Changing a nanobody's side chains against a lipocalin-like protein

The target was a lipocalin-like domain-containing protein from Pseudomonadota, possibly a single domain of it: MVSSPWVGRWQGPEGTYLEITGGPGTYSVTVQNLDGPRSFNAKAGTDTLVFERDGVLETIHAGSGPETGMKWLADKRDCLIVKTGEGYCRD

The starting nanobody was: QVQLQESGGGLVQAGGSLRLSCAASGSISSIYIMGWYRQAPGKEREFVAGILRDGVTIYADSVKGRFTISRDNDTVYLQMNSLKPEDTAVYYCAALRPFLGLGSRRYFYWGQGTQVTVSS

Folding the sequences together gives this model.
């Protein structure tokens, strides 16, 4: 499982963040946006975390800032990405 | 270029069981997650169950303990037990190629759907 190094907080733009706690195998993922934080139970796969949000299966993968498609993160290198437009970085 | 063929839908009384099957073909090596979504009349399509390439399973809360997803090679199954009228929906097999970075986008492949009707 590759998700244990992901534990902790990852920063998005404008005060958003992704926080991962727990493990191994089963994690809690907290996503903070303007509507306040929301937490989800997540399962770890080989190179991803997966959780259900609003009727959709979401995945988290590691990547670079440019891969997020978010201009505010374009200079970052160490990021977790849910989808284009939703990414969180540490560097 | 992934084709998904569902089967196993039908009419069943509440409390009954059905088993859905989905055979995948084509360029399936890029598929990370296969699973099932459903759409009831007047509602948005919603996630039901998924199985990752490595065998990890995940379920929507509404079906936990009643539905079991499994995979045998390129065929994914959904065993649906203790069916309720609210499970009535068109069930779609889905395959997900996840977001993989620049030049690559998250992409869902969908089957045509199979009707499941649970009478009370």
């Amino acid at each position: 499982m590759v998700s244990s190094p992901w534990v902790g907080r990852w920063q998005g733009p404008e005060g958003t963040y992704l926080e991962i706690t727990g493990g191994p195998g089963t994690y809690s993922v907290t996503v903070q946006n303007l509507d306040g934080p929301r937490s989800f139970n997540a399962k770890a796969g080989t190179d991803t975390l997966v959780f259900e949000r609003d009727g959709v299966l979401e995945t988290i993968h590691a990547g670079s800032g440019p891969e997020t498609g978010m201009k505010w993160l374009a200079d970052k290198r160490d990021c977790l990405i849910v989808k284009t437009g939703e990414g969180y970085c540490r560097d | 270029q992934v084709q998904l063929q569902e089967s196993g839908g039908g009419l069943v009384q509440a409390g009954g069981s059905l088993r859905l099957s989905c055979a995948a073909s084509g360029s399936i090596s890029s598929i990370y997650i296969m699973g099932w979504y459903r759409q009831a009349p007047g509602k948005e399509r919603e996630f039901v169950a998924g199985i990752l390439r490595d065998g990890v399973t995940i379920y929507a809360d509404s079906v936990k303990g009643r539905f079991t997803i499994s995979r045998d090679n390129d065929t994914v199954y959904l065993q649906m037990n203790s069916l309720k009228p609210e499970d009535t929906a068109v069930y779609y097999c889905a395959a997900l190629r996840p977001f993989l970075g620049l030049g690559s986008r998250r992409y869902f492949y969908w089957g045509q759907g199979t009707q499941v009707t649970v009478s009370s």

The site ran across target strands bearing K43, V50, V56 to T59, H61 and I81 to K83, and took in the loop around T46 and helical E67. The binder's framework residues Y37 and F47 made hydrogen bonds to the target backbone. Its CDR1 and CDR2 loops reached the T46 loop and neighbouring strands, while CDR3 lay against target E58, H61, E67, I81 and K83.

All structures and binding outcomes here were computed, not measured. Changes always refer to the binder, and numbering is sequential along each chain, with no antibody numbering scheme.

With the starting design as the baseline, I33G/F99L sharply lowered predicted affinity. In CDR1, I33 had rested against target L57, and in CDR3, F99 had lain on target E67 and I81. Glycine has no side chain and leucine is smaller than phenylalanine, so hydrophobic contact may have thinned in both places. The candidate could not be placed reliably on the target, leaving its new contacts unknown.

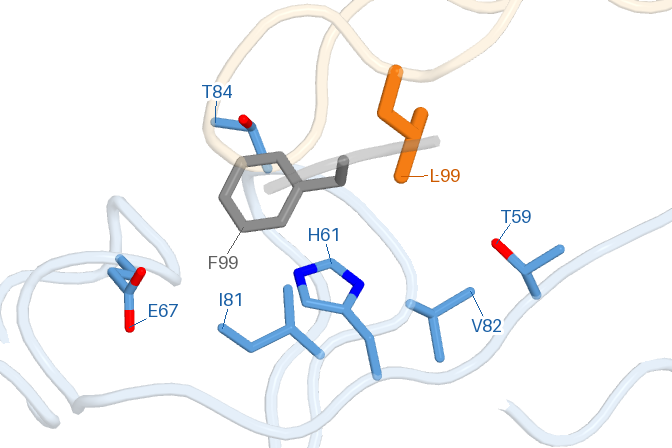
F99L near target E67 and I81, with the old side chain gray, the new one orange and target residues blue. Each close-up shows one of several predicted models, with close polar atoms joined by dashes; the text goes by what most predictions agree on, which may be fewer bonds.

Predicted affinity after L52F/D54G was greatly reduced. Both positions lie in CDR2, where L52 had touched target V50 and D54 had hydrogen-bonded to the side chain and backbone of target T46. No dependable pose emerged. Glycine cannot replace a carboxylate's hydrogen bonds, and the phenyl ring may have fitted poorly against the valine.

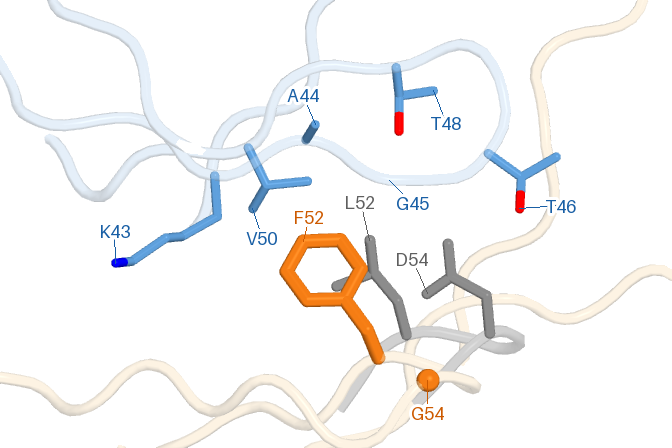
L52F/D54G with target T46, T48 and V50.

What L52R/F99Y did to modelled binding was to weaken it severely, leaving no trustworthy complex. Arginine brought a long, charged side chain to a hydrophobic contact with target V50, plausibly a poor match. Tyrosine only added a hydroxyl to the ring beside target E67 and I81, though this pairing could not separate the two effects.

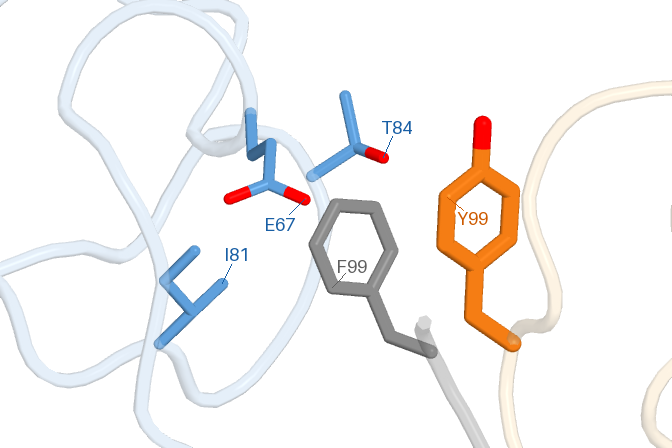
F99Y laid onto the earlier design's pose, near target E67, I81 and T84.

Per the model, Y32L/L52I/L96F/G101K probably cut affinity by a wide margin. Binder Y32 had hydrogen-bonded to target T46 and D47 and leaned on T48, while CDR3 residues L96 and G101 had only grazed target T59 and E67. The candidate removed a hydroxyl, moved the branch point of the side chain facing target V50 and enlarged two CDR3 residues. Without a reliable pose, none could be singled out.

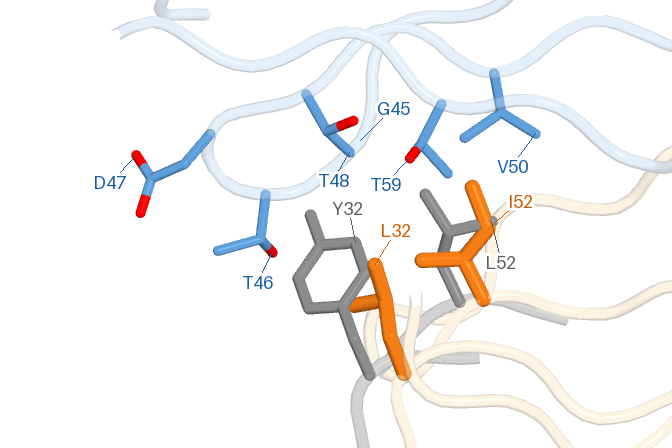
Y32L/L52I with target T46, D47, T48 and V50.

As a result of L52I/R106Q, much predicted affinity was lost, along with any settled pose. In CDR3, R106 had formed a salt bridge with target E58 and lain against target K83, despite their like charges. Neutral glutamine would relieve that repulsion but give up the bridge. Isoleucine, branching closer to the backbone than leucine, may also have met target V50 less well.

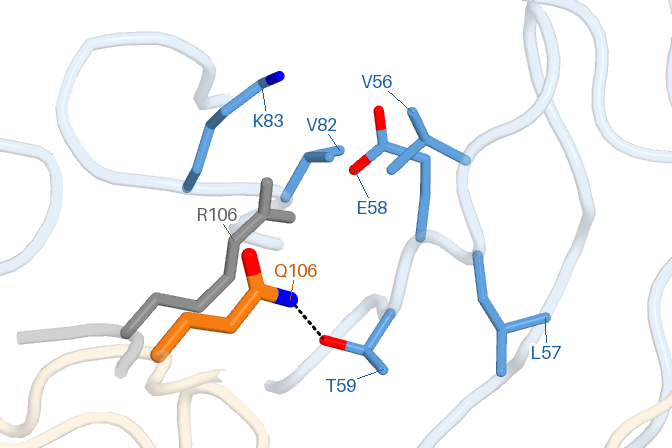
R106Q with target E58, T59 and K83.

Against the starting design, Y32T/I33V/F99Y/L102A raised predicted affinity. Binder Y99 kept the ring's contacts with target E67 and I81 and added a hydrogen bond to the E67 backbone, a possible source of the gain. V33 still met target L57, but T32 gave up the tyrosine's contacts, and A102 merely brushed target E67, where the leucine had packed.

The original bonds at binder position 32 were evidently dispensable here, and the tolerance of Y99 pointed toward L52R as the trouble in the earlier pairing. All four changes were carried forward in the best design so far.

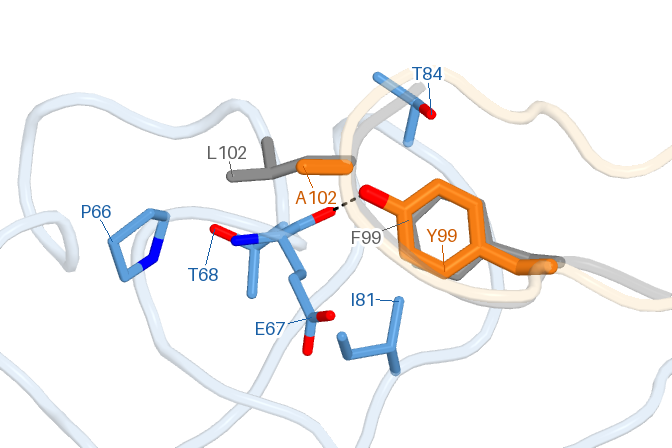
F99Y/L102A with target P66, E67 and I81.

Computed affinity after L52F/T57L/Y99K/F108E fell far below that of the best design so far, and no credible pose was found. Binder T57 had bonded to target K43 through its backbone, which leucine could in principle also do. The other changes put a ring against target V50, removed the ring lying on target I81, and replaced F108, which had packed on target V56, with a charge. Any of these could have disturbed hydrophobic packing.

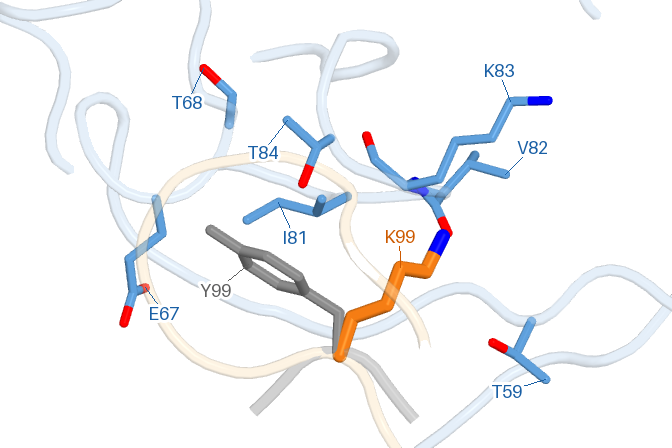
Y99K laid onto the earlier design's pose, near target E67, I81 and K83.

The predicted effect of L52M/D54T on binding was a steep decline, with no well-defined complex. These substitutions look mild, since methionine is hydrophobic and threonine can form hydrogen bonds. However, methionine lacks leucine's branched shape for meeting target V50, and neutral threonine may not have reproduced aspartate's hold on target T46.

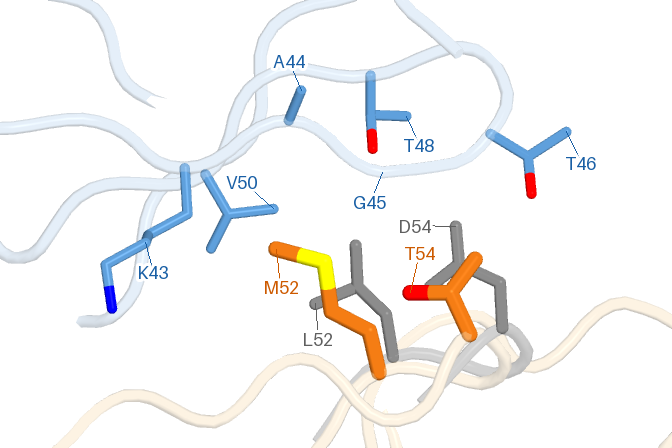
L52M/D54T with target T46, T48 and V50.

According to the model, I58L/Y99H/R106N/F108M probably weakened binding greatly. Binder I58 had nestled against target V50, F51 and L57, Y99 against target E67 and I81, and F108 against target V56. All three were reshaped, and asparagine at 106 could not form the salt bridge to target E58. The pose was too uncertain to show which mattered most.

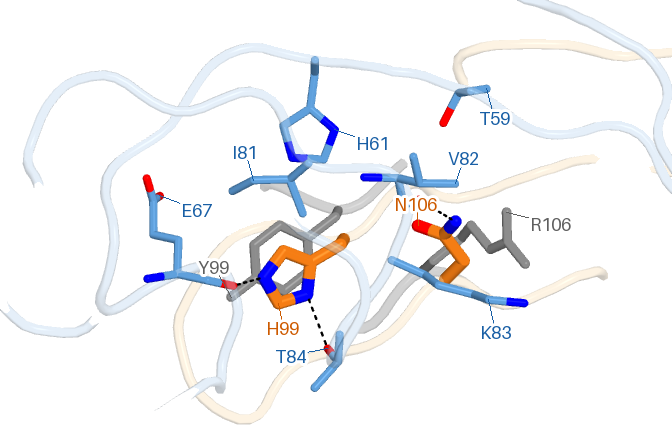
Y99H/R106N with target E67, I81 and K83.

As a result of Y99P/G103Y, predicted affinity was gained. The contacts did not explain why. Binder P99 lost the hydrogen bond to target E67 and only skimmed target I81 to T84, Y103 made no more lasting contact than the glycine had, and binder I58 came away from target F51. Proline restricts the backbone, as does replacing a glycine, so the pair may have steadied CDR3 in a useful shape. Both changes were kept, showing that position 99 did not require an aromatic ring.

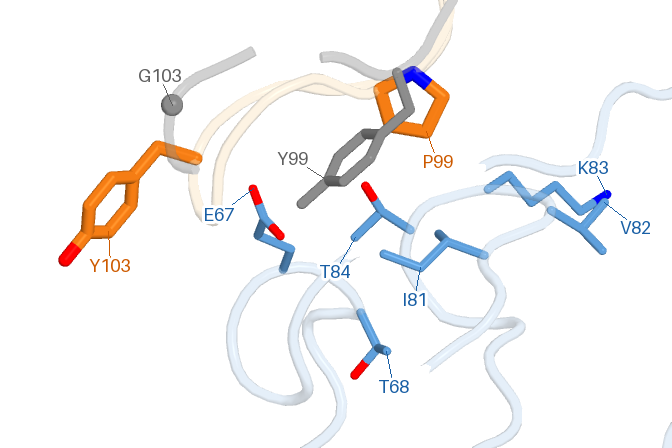
Y99P/G103Y with target E67, I81, K83 and T84.

With the best design so far as the baseline, T32F/L52H markedly lowered predicted affinity and gave no convincing pose. Binder T32 had only a glancing contact with target H61, so it had little to lose, although a bulky ring might have crowded the site. Histidine placed a polar ring where leucine had offered target V50 a purely hydrophobic surface.

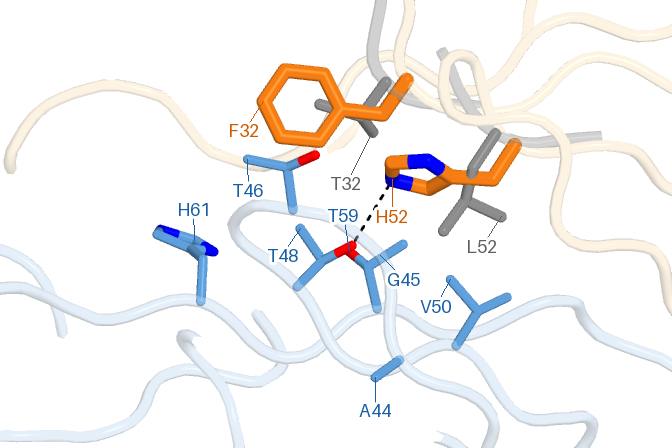
T32F/L52H with target T46, V50 and H61.

Modelled affinity after L52Y/L96F/P99D/A102L dropped heavily, and the binder's placement became unreliable. By then, binder L96 packed against target T59, and A102 against target P66 and E67. Larger side chains at these positions and at 52 may have overfilled existing contacts. Aspartate at 99 also removed the proline's constraint and could have brought a negative charge near target E67.

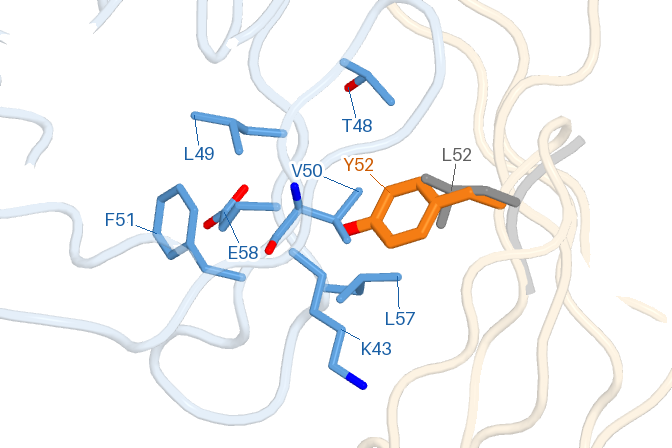
L52Y laid onto the earlier design's pose, near target V50, F51 and L57.

What T57I/R105G did to predicted binding was to improve it. Binder I57 preserved the hydrogen bond to target K43, which came from the backbone and needed no threonine hydroxyl. G105 lightly touched target T84, as the arginine had. Elsewhere, binder V33 loosened from target L57 and binder S104 lost a backbone bond to target T84, so the contacts did not account for the gain. Removing a positive charge in the region of target K83 may have helped. Both changes joined the best design so far.

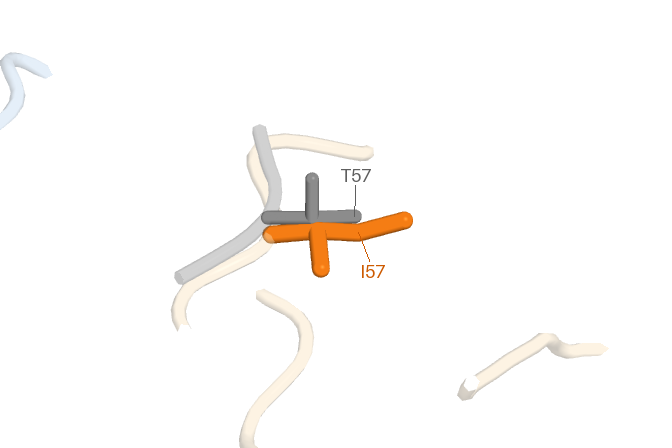
T57I, with no target residue close enough to be drawn.

Per the model, Y59W/R106E probably cost a great deal of affinity, and no firm pose remained. Binder Y59, in CDR2, had made no consistent contact with the target. Glutamate at 106 might have suited target K83, but it would also face target E58 with a like charge in place of the salt bridge, making it the likelier cause.

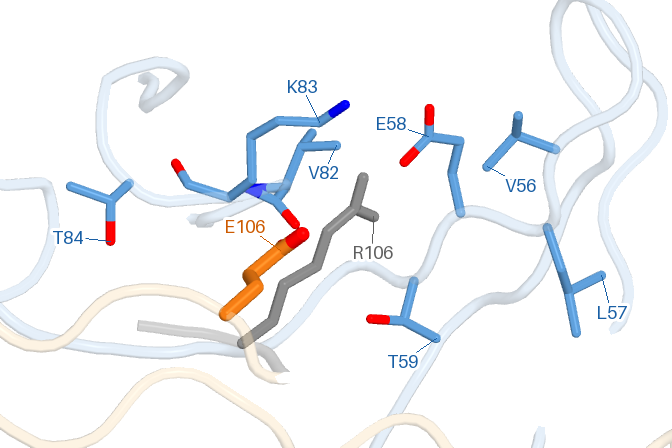
R106E with target E58, K83 and T84.

With T32N/D54T, predicted affinity was again largely lost, and the complex could not be modelled with confidence. Binder T32 had been only marginally in touch with target H61, whereas D54 had gripped target T46. With the leucine at 52 intact this time, the result strengthened the inference that the aspartate mattered in its own right.

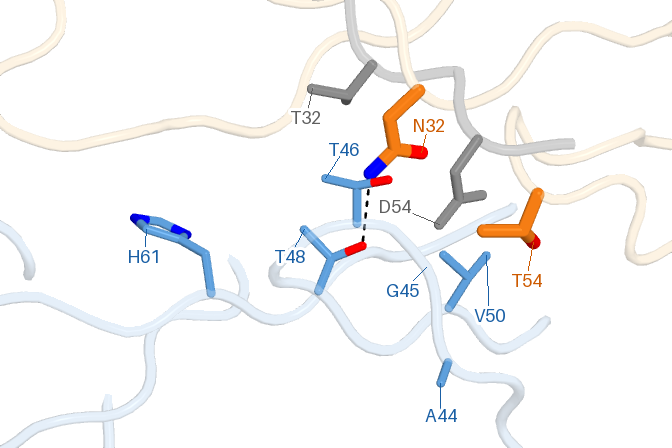
T32N/D54T with target T46, T48 and H61.

Measured against the best design so far in the model, V33I/R106S lowered predicted affinity substantially. This candidate did retain a pose. The restored I33 packed on target L57, which the valine had only brushed, but S106 made no steady target contact and binder A102 lost its packing on target P66. Serine is short and uncharged, so losing the arginine's salt bridge to target E58 and contact with K83 probably outweighed any benefit at 33.

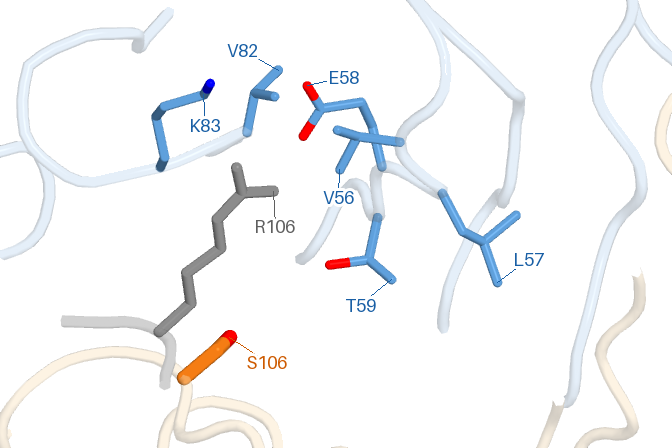
R106S with target E58, T59 and K83.

Predicted affinity after L52G/D54L was far lower, with no reliable binding arrangement. Glycine removed the side chain that had covered target V50, and leucine offered nothing polar to target T46. Both CDR2 contacts were presumably lost together.

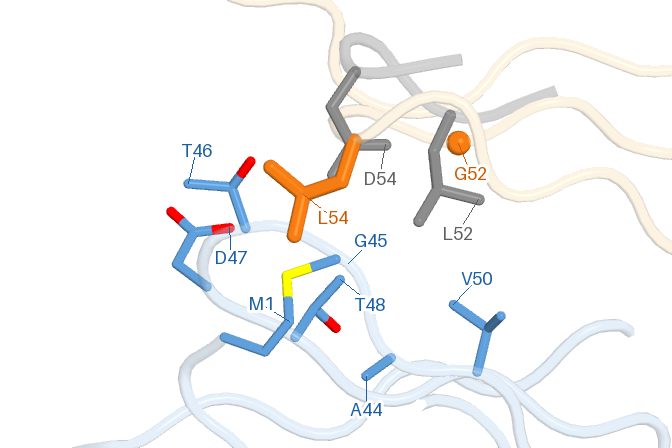
L52G/D54L laid onto the earlier design's pose, near target T46, T48 and V50.

The best design overall carried Y32T/I33V/T57I/F99P/L102A/G103Y/R105G. Its predicted binding was far better than the start's, and its modelled interface was moderately confident: QVQLQESGGGLVQAGGSLRLSCAASGSISSITVMGWYRQAPGKEREFVAGILRDGVIIYADSVKGRFTISRDNDTVYLQMNSLKPEDTAVYYCAALRPPLGAYSGRYFYWGQGTQVTVSS

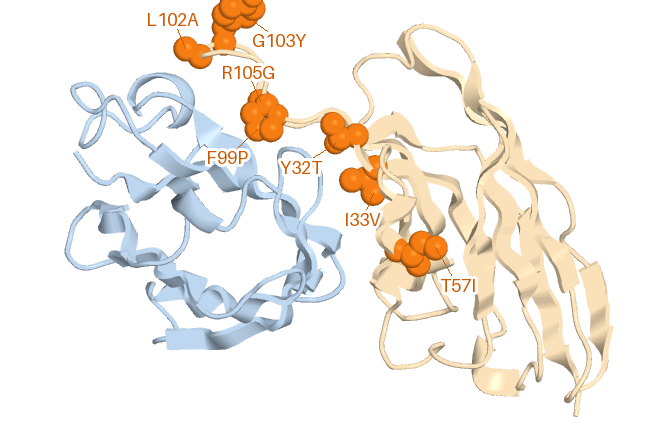
The final complex, with the target pale blue, the binder pale orange and side chains that differ from the start as orange spheres.

For this target, the predictions favored leucine at binder position 52 against target V50, aspartate at 54 bonding to target T46, and arginine at 106 bridging to target E58. Every candidate that replaced one of these fared far worse, although each carried other changes too. Around them, binder Y37 and F47, which were never varied, held the target's G55 to L57 backbone. Binder V56, I58, L96 and P98 supplied nonpolar contact with target K43, L57, T59 and H61, respectively, and the backbone at binder position 57 bonded to target K43.

The room for change lay at binder positions 32, 33 and 57 and in CDR3. There the predictions favored, in combination, smaller residues at 32 and 33, isoleucine at 57, proline at 99, a compact alanine at 102 against target P66, tyrosine at 103 and glycine at 105. They argued against reshaping the side chain at 52, even conservatively, removing the carboxylate at 54, or neutralizing or reversing the charge at 106.